The binder covers a surface of a bacterial HicB-like antitoxin where a set of strands lies beside a helix. The strands expose small serines, a tryptophan and charged side chains, while the helix mixes acidic residues with nonpolar ones. The binder is a nanobody of 115 residues, and numbering runs sequentially along each chain rather than following an antibody scheme.

Target: MKTFILKVVLAEEEDGRWSASIPALSGCSSWGYSKQEALDNIKDAAEIYIEDMIDSGEGIPAPSDKLEVMEEPAVAVSL

Starting nanobody: QVQLVESGGGLVQAGGSLRLSCAASGFTLRIHQMYWYRQAPGKEREWVAAIKIRGSRTEYADSVKGRFTISRDNAKNTVYLQMNSLKPEDTAVYYCYVFIFGDYWGQGTQVTVSA

Folding the sequences together gives this model.
Amino acid sequence: MKTFILKVVLAEEEDGRWSASIPALSGCSSWGYSKQEALDNIKDAAEIYIEDMIDSGEGIPAPSDKLEVMEEPAVAVSL
Amino acid sequence: QVQLVESGGGLVQAGGSLRLSCAASGFTLRIHQMYWYRQAPGKEREWVAAIKIRGSRTEYADSVKGRFTISRDNAKNTVYLQMNSLKPEDTAVYYCYVFIFGDYWGQGTQVTVSA
């Protein structure tokens, strides 16, 4: 099992929706009606994105074995 | 770059069925929430169906539950709307929709249900 810690950019849209994206994963974005929903959705998207990267043999983000204190929004993805 | 192209609309008698397609390009369909909306003449655009990222979770407007089914084929980068037991009230232009840092709509496909 490998765990990836991925920074997330969150933004509240004008209509009150929350957008989420992962800069380390090009084109990986999602959204939700709340901040937590957007985080849940972007985590699901990242899992699939990284699975596809692994299947294709592309470079992947470095996994993390260490406890970290994150000062910015992030998701942990375990595969 | 993001494009959505609907097809499959037409004229059908009440009780009939149609299957709409939405061909997506410029993004990976598999990791995005996808939606169908519709707009009848003189009315506001309304949500019809949604398909979520994981587990093919689907949601439907009450007016179409049990009659419409949203699905996707990730290999073809295409979303479908199977419409069964059609009613005259289902007559509308149907739009495919995705949000990726902004709203993206297809051009729409006309569905007309005759009594």
């Amino acid at each position: 099992m490998k765990t990836f810690i991925l920074k997330v950019v969150l933004a509240e849209e004008e209509d009150g929706r929350w957008s989420a994206s992962i800069p380390a994963l090009s084109g990986c974005s999602s959204w939700g009606y709340s901040k937590q929903e957007a985080l849940d959705n972007i985590k699901d998207a990242a899992e699939i994105y990284i699975e596809d990267m692994i299947d294709s043999g592309e470079g992947i983000p470095a996994p993390s074995d260490k406890l970290e204190v994150m000062e910015e929004p992030a998701v942990a993805v375990s595969l | 770059q993001v494009q959505l192209v609907e097809s499959g609309g037409g004229l059908v008698q009440a009780g009939g069925s149609l299957r709409l397609s939405c061909a997506a390009s410029g993004f990976t369909l598999r990791i995005h929430q996808m939606y169908w909306y519709r707009q009848a003449p003189g009315k506001e655009r309304e949500w019809v169906a949604a398909i979520k990222i994981r587990g093919s979770r689907t949601e439907y407007a009450d007016s179409v539950k049990g009659r419409f089914t949203i699905s996707r084929d990730n290999a073809k980068n295409t979303v479908y709307l199977q419409m069964n037991s059609l009613k005259p009230e289902d007559t509308a232009v149907y739009y495919c929709y995705v949000f990726i840092f902004g709203d993206y709509w297809g051009q729409g496909t006309q569905v007309t249900v005759s009594a």

All structures and binding effects described here are computed, and none has been measured. Each mutant is built from, and compared with, the best design so far, called the template. Replacements are always in the binder.

The first mutant changes F to L at position 99 and F to W at position 101, both in CDR3. F99 rests against the target's E13, R17 and W31, and F101 against its S21 and S29. The mutant is predicted to bind more weakly. It has no reliable placement on the target, so the effects of losing one ring and enlarging the other cannot be separated.

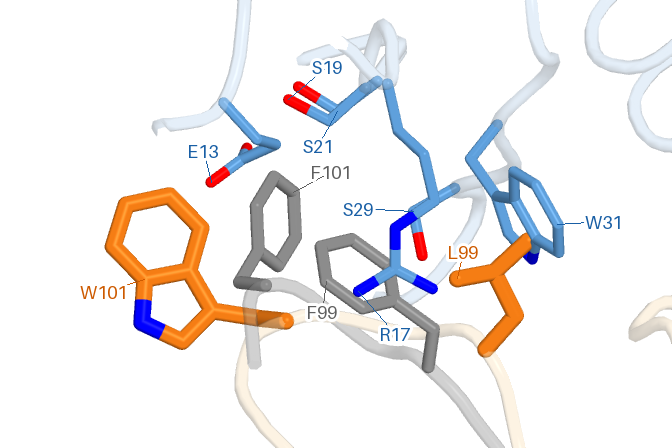
F to L at 99 and F to W at 101, overlaid on the template's pose near target E13, R17, S21, S29 and W31, with old side chains gray, new ones orange and target residues blue. In every panel, a dashed line is a polar contact in that particular model; some don't hold up in repeat predictions, and the text doesn't count them.

Next come Q to N at position 33 and I to V at position 100. Q33, in CDR1, hydrogen-bonds to the target's S30 and the backbone of W31 and also leans on W31, while I100 only grazes target S29. Predicted binding is weaker, with no dependable bound structure. A shorter amide may miss those hydrogen bonds, though either replacement could be responsible.

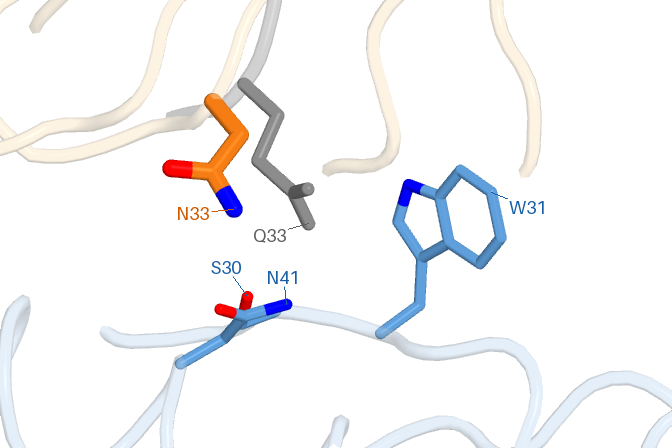
Q to N at 33, with target S30, W31 and N41.

R to S at position 30 is paired with F to Y at position 101. R30 lies against I48 on the target helix, and F101 covers target S21 and S29. This mutant is also predicted to bind more weakly. Its position is uncertain, leaving open whether the shortened side chain or the added hydroxyl matters more.

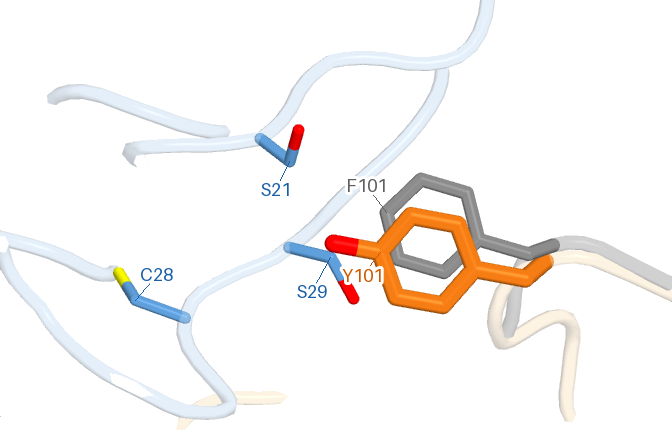
F to Y at 101, with target S21, C28 and S29.

The fourth mutant combines Q to V at position 33 with F to W at position 99. Q33 bonds to target S30 and W31, and F99 meets E13, R17 and W31. The prediction is for weaker binding, again without a trustworthy complex. Valine's side chain cannot form hydrogen bonds, which is a plausible cost, but the pair does not isolate it.

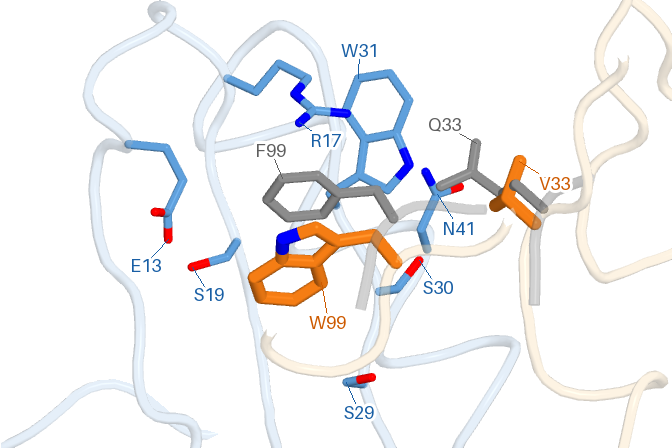
F to W at 99 and Q to V at 33, with target E13, R17, S30, W31 and N41.

Two arginines are changed together, R to H at position 30 and R to G at position 54. Both touch the target's I48, and R54, in CDR2, also contacts D44 and forms a salt bridge with E47. Predicted binding is about the same, and the template is retained. H30 keeps the I48 contact and hydrogen-bonds to target D52, whereas G54 merely brushes I48. The new bond may offset the lost salt bridge, or that bridge may contribute little.

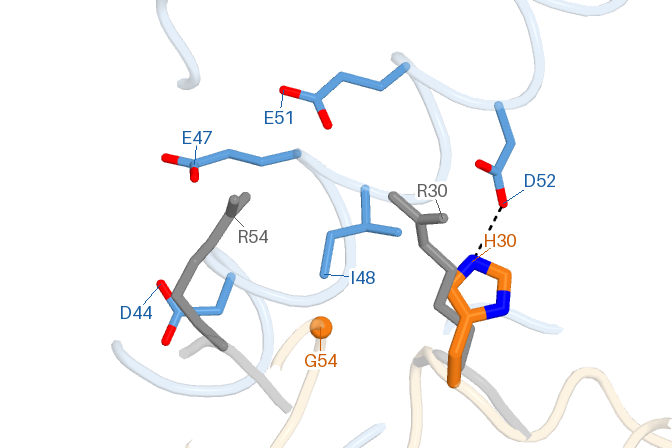
R to H at 30 and R to G at 54, with target D44, E47, I48, E51 and D52.

A single replacement follows, Y to N at position 35, where the tyrosine sits against the target's W31. The mutant is predicted to bind more weakly and has no well-defined placement. A small polar amide probably cannot cover the broad indole as an aromatic ring does.

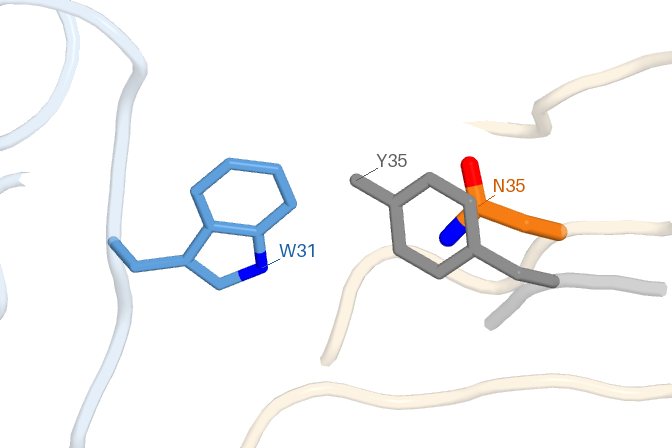
Y to N at 35, with target W31.

The seventh mutant carries L to F at position 29 and F to W at position 99. L29, in CDR1, has no consistent contact with the target, while F99 touches E13, R17 and W31. This design is predicted to bind more tightly and becomes the template. W99 keeps those partners and adds target S19, and the binder's I53 trades target N41 for I48. The larger ring probably covers the strands more fully. F29 still makes no lasting contact but could influence loop shape, so the credit belongs to the pair.

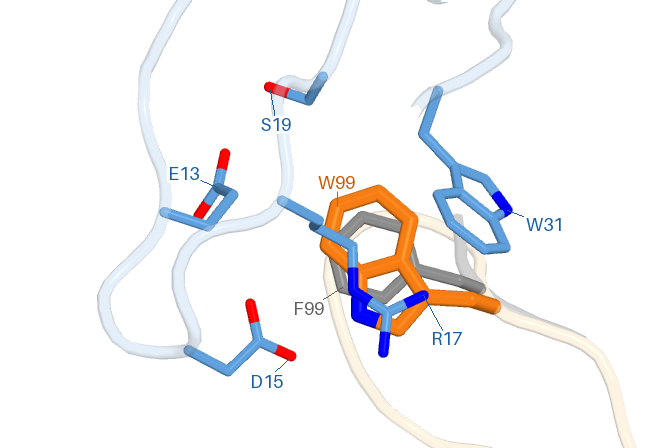
F to W at 99, with target E13, D15, R17, S19 and W31.

On this template, I to V at position 53 accompanies W to Y at position 99. I53 lies on the target helix at D44, A45 and I48, and W99 spans E13, R17, S19 and W31. Binding is predicted to weaken. V53 loses A45, and Y99 keeps only R17 and W31, although the binder's H32 now reaches target S29. The smaller ring's reduced coverage is one plausible cause, but both side chains have shrunk.

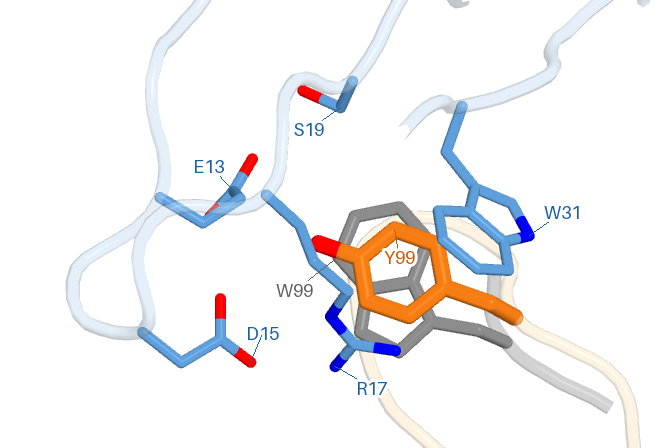
W to Y at 99, with target E13, D15, R17, S19 and W31.

Next are I to N at position 31 and Y to R at position 35. I31 nestles among the target's C28, A45 and I48, and Y35 rests on its W31. The mutant is predicted to bind far more weakly, and no convincing complex emerges. Placing polar and charged groups against largely nonpolar surfaces is probably costly, though the share of each is unknown.

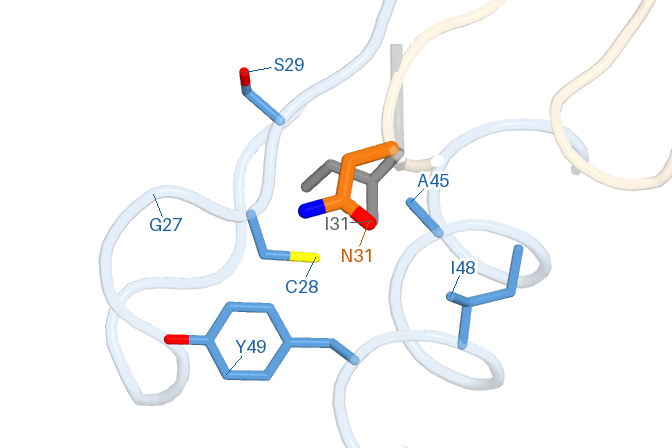
I to N at 31, with target C28, A45, I48 and Y49.

The tenth mutant makes only Q to N at position 33. In the current template, Q33 just skims the target's S30, W31 and N41. Predicted binding is much weaker, with no reliable placement. Such faint contacts do not explain so large a loss.

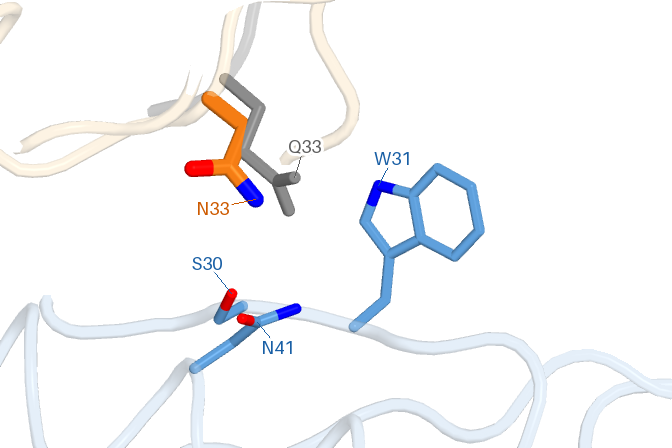
Q to N at 33, with target S30, W31 and N41.

W to R at position 99 is also made alone, at the ring that lies across target E13, R17, S19 and W31. This mutant is predicted to bind far more weakly and lacks a settled bound structure. Arginine could in principle pair with E13, but it gives up the broad ring and brings positive charge near R17, which likely outweighs any benefit.

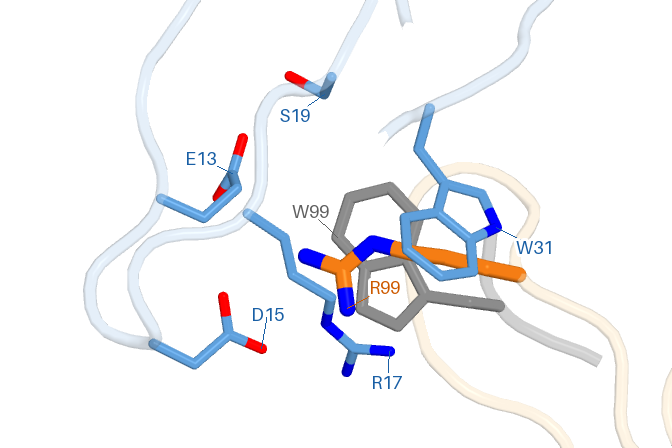
W to R at 99, with target E13, D15, R17, S19 and W31.

I to L at position 53 is then combined with W to M at position 99. I53 contacts target D44, A45 and I48, while W99 contacts E13, R17, S19 and W31. Much weaker binding is predicted, and the placement is uncertain. Both new residues are hydrophobic, which suggests that shape matters too. Flexible methionine may substitute poorly for a flat ring, though leucine could contribute to the loss.

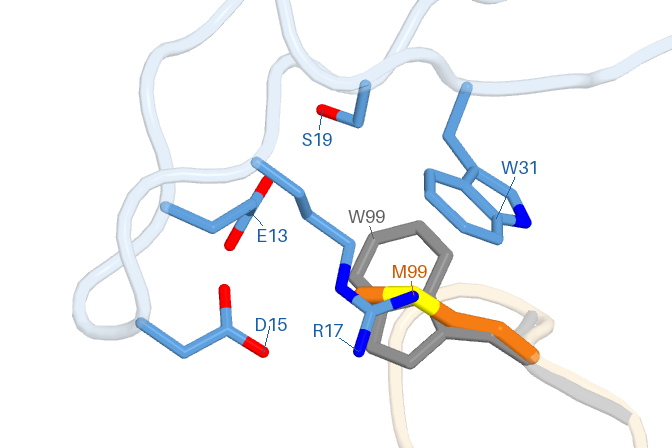
W to M at 99, overlaid on the template's pose, with target E13, D15, R17, S19 and W31.

Another mutant joins I to V at position 53 with F to G at position 101. I53 sits on target D44, A45 and I48, and F101 now covers S19 and S29. It is predicted to bind more weakly. V53 loses A45, G101 scarcely reaches S29, and W99 loses E13 and R17. In CDR1, I31 gains target Y49, H32 hydrogen-bonds to the backbone of S29, and Q33 bonds to S30. These gains apparently fall short, perhaps because removing the F101 ring also unsettles W99.

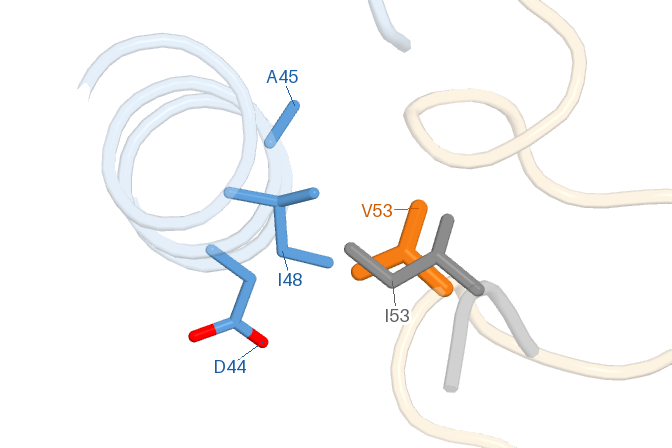
I to V at 53, with target D44, A45 and I48.

R to V at position 30 comes with Y to R at position 97. R30 touches the target's I48 and here forms a salt bridge with D52, while Y97 hydrogen-bonds to its R17. The mutant is predicted to bind far more weakly, with no dependable complex. Valine cannot pair with D52 and R97 may repel R17, so either could be at fault.

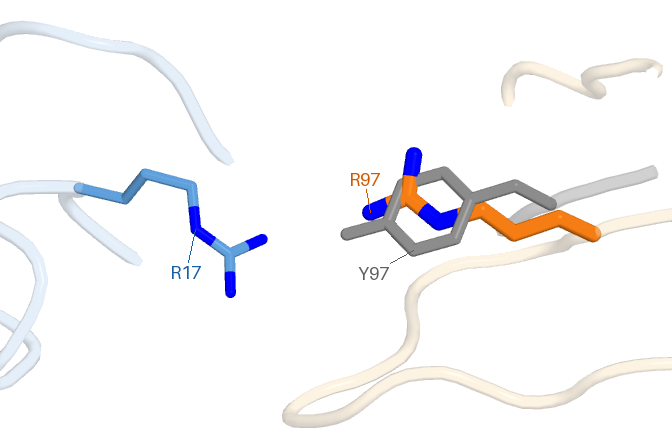
Y to R at 97, with target R17.

The next mutant has H to F at position 32 and I to V at position 53. H32 only brushes the target's G27 and S29, and I53 lies on D44, A45 and I48. Tighter binding is predicted, and this becomes the template. F32 settles against S29, while V53 keeps D44 and I48. The binder's I31 also gains target Y49, and its K52 hydrogen-bonds to N41. Better packing by F32 is a reasonable explanation, since V53 also appears in mutants predicted to be weaker, but neither replacement is tested alone.

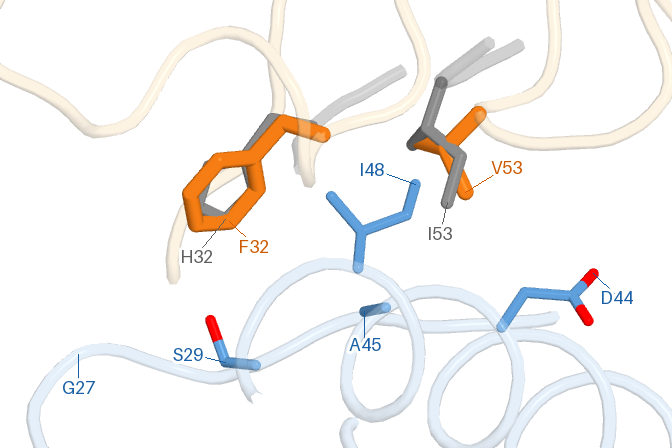
I to V at 53 and H to F at 32, with target G27, S29, D44, A45 and I48.

Q to N at position 33 is now made on this template, where Q33 both lies against and hydrogen-bonds to the target's N41. The mutant is predicted to bind more tightly, and the replacement is kept. N33 only grazes S30 and N41, and the binder's K52 loses a salt bridge with target E37, so the contacts do not explain the gain. The same lone replacement had the opposite predicted effect before F32 and V53 were present, suggesting that its value depends on its neighbors.

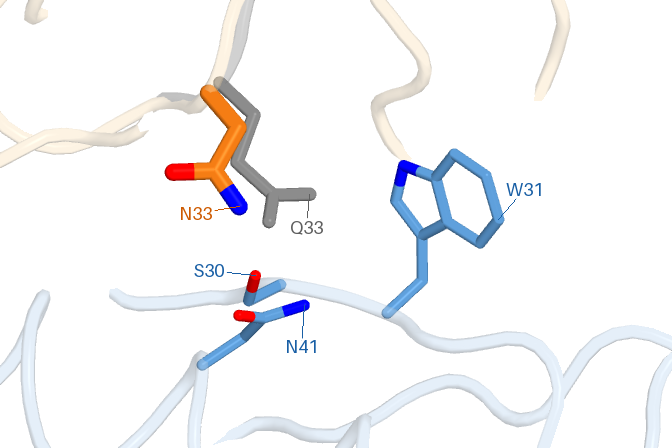
Q to N at 33, with target S30, W31 and N41.

This last template is the best design overall, carrying F29, F32, N33, V53 and W99. It is predicted to bind far more tightly than the starting nanobody, although its modelled interface is only moderately certain.

Final nanobody: QVQLVESGGGLVQAGGSLRLSCAASGFTFRIFNMYWYRQAPGKEREWVAAIKVRGSRTEYADSVKGRFTISRDNAKNTVYLQMNSLKPEDTAVYYCYVWIFGDYWGQGTQVTVSA

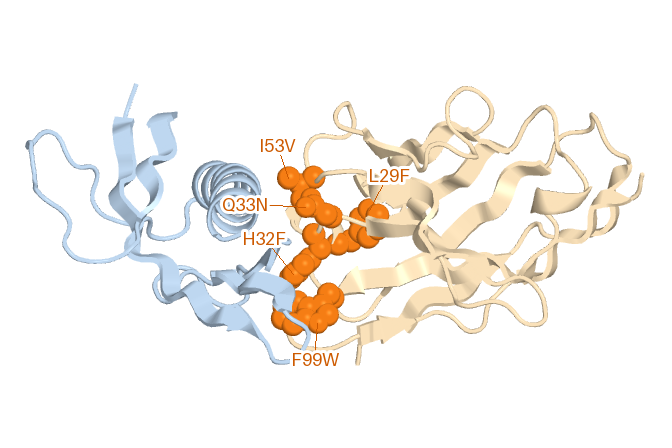
The final complex, with the target pale blue, the binder pale orange and side chains that differ from the start as orange spheres.

The predictions favor a binder that covers the target's strands with aromatic rings: W99 across E13, R17, S19 and W31, Y35 against W31, and F101 over S19 and S29. Target R17 is met by a hydrogen bond from Y97 and a salt bridge from D103, although D103 also lies near the like-charged D15. Along the helix, the favored design places nonpolar I31 against A45, I48 and Y49, and V53 against D44 and I48. Its R30, R54 and R57 pair with the acidic D52, E47 and E51, and D44 respectively, though the first two can be replaced together with little predicted change.

The predictions argue most directly against arginine at position 99 and asparagine at 35. Paired replacements also caution against a nonaromatic residue at 99, a polar one at 31, glycine at 101 and positive charge at 97. Asparagine at 33 is favored only alongside F32 and V53, so that position needs to be reassessed whenever its surroundings change.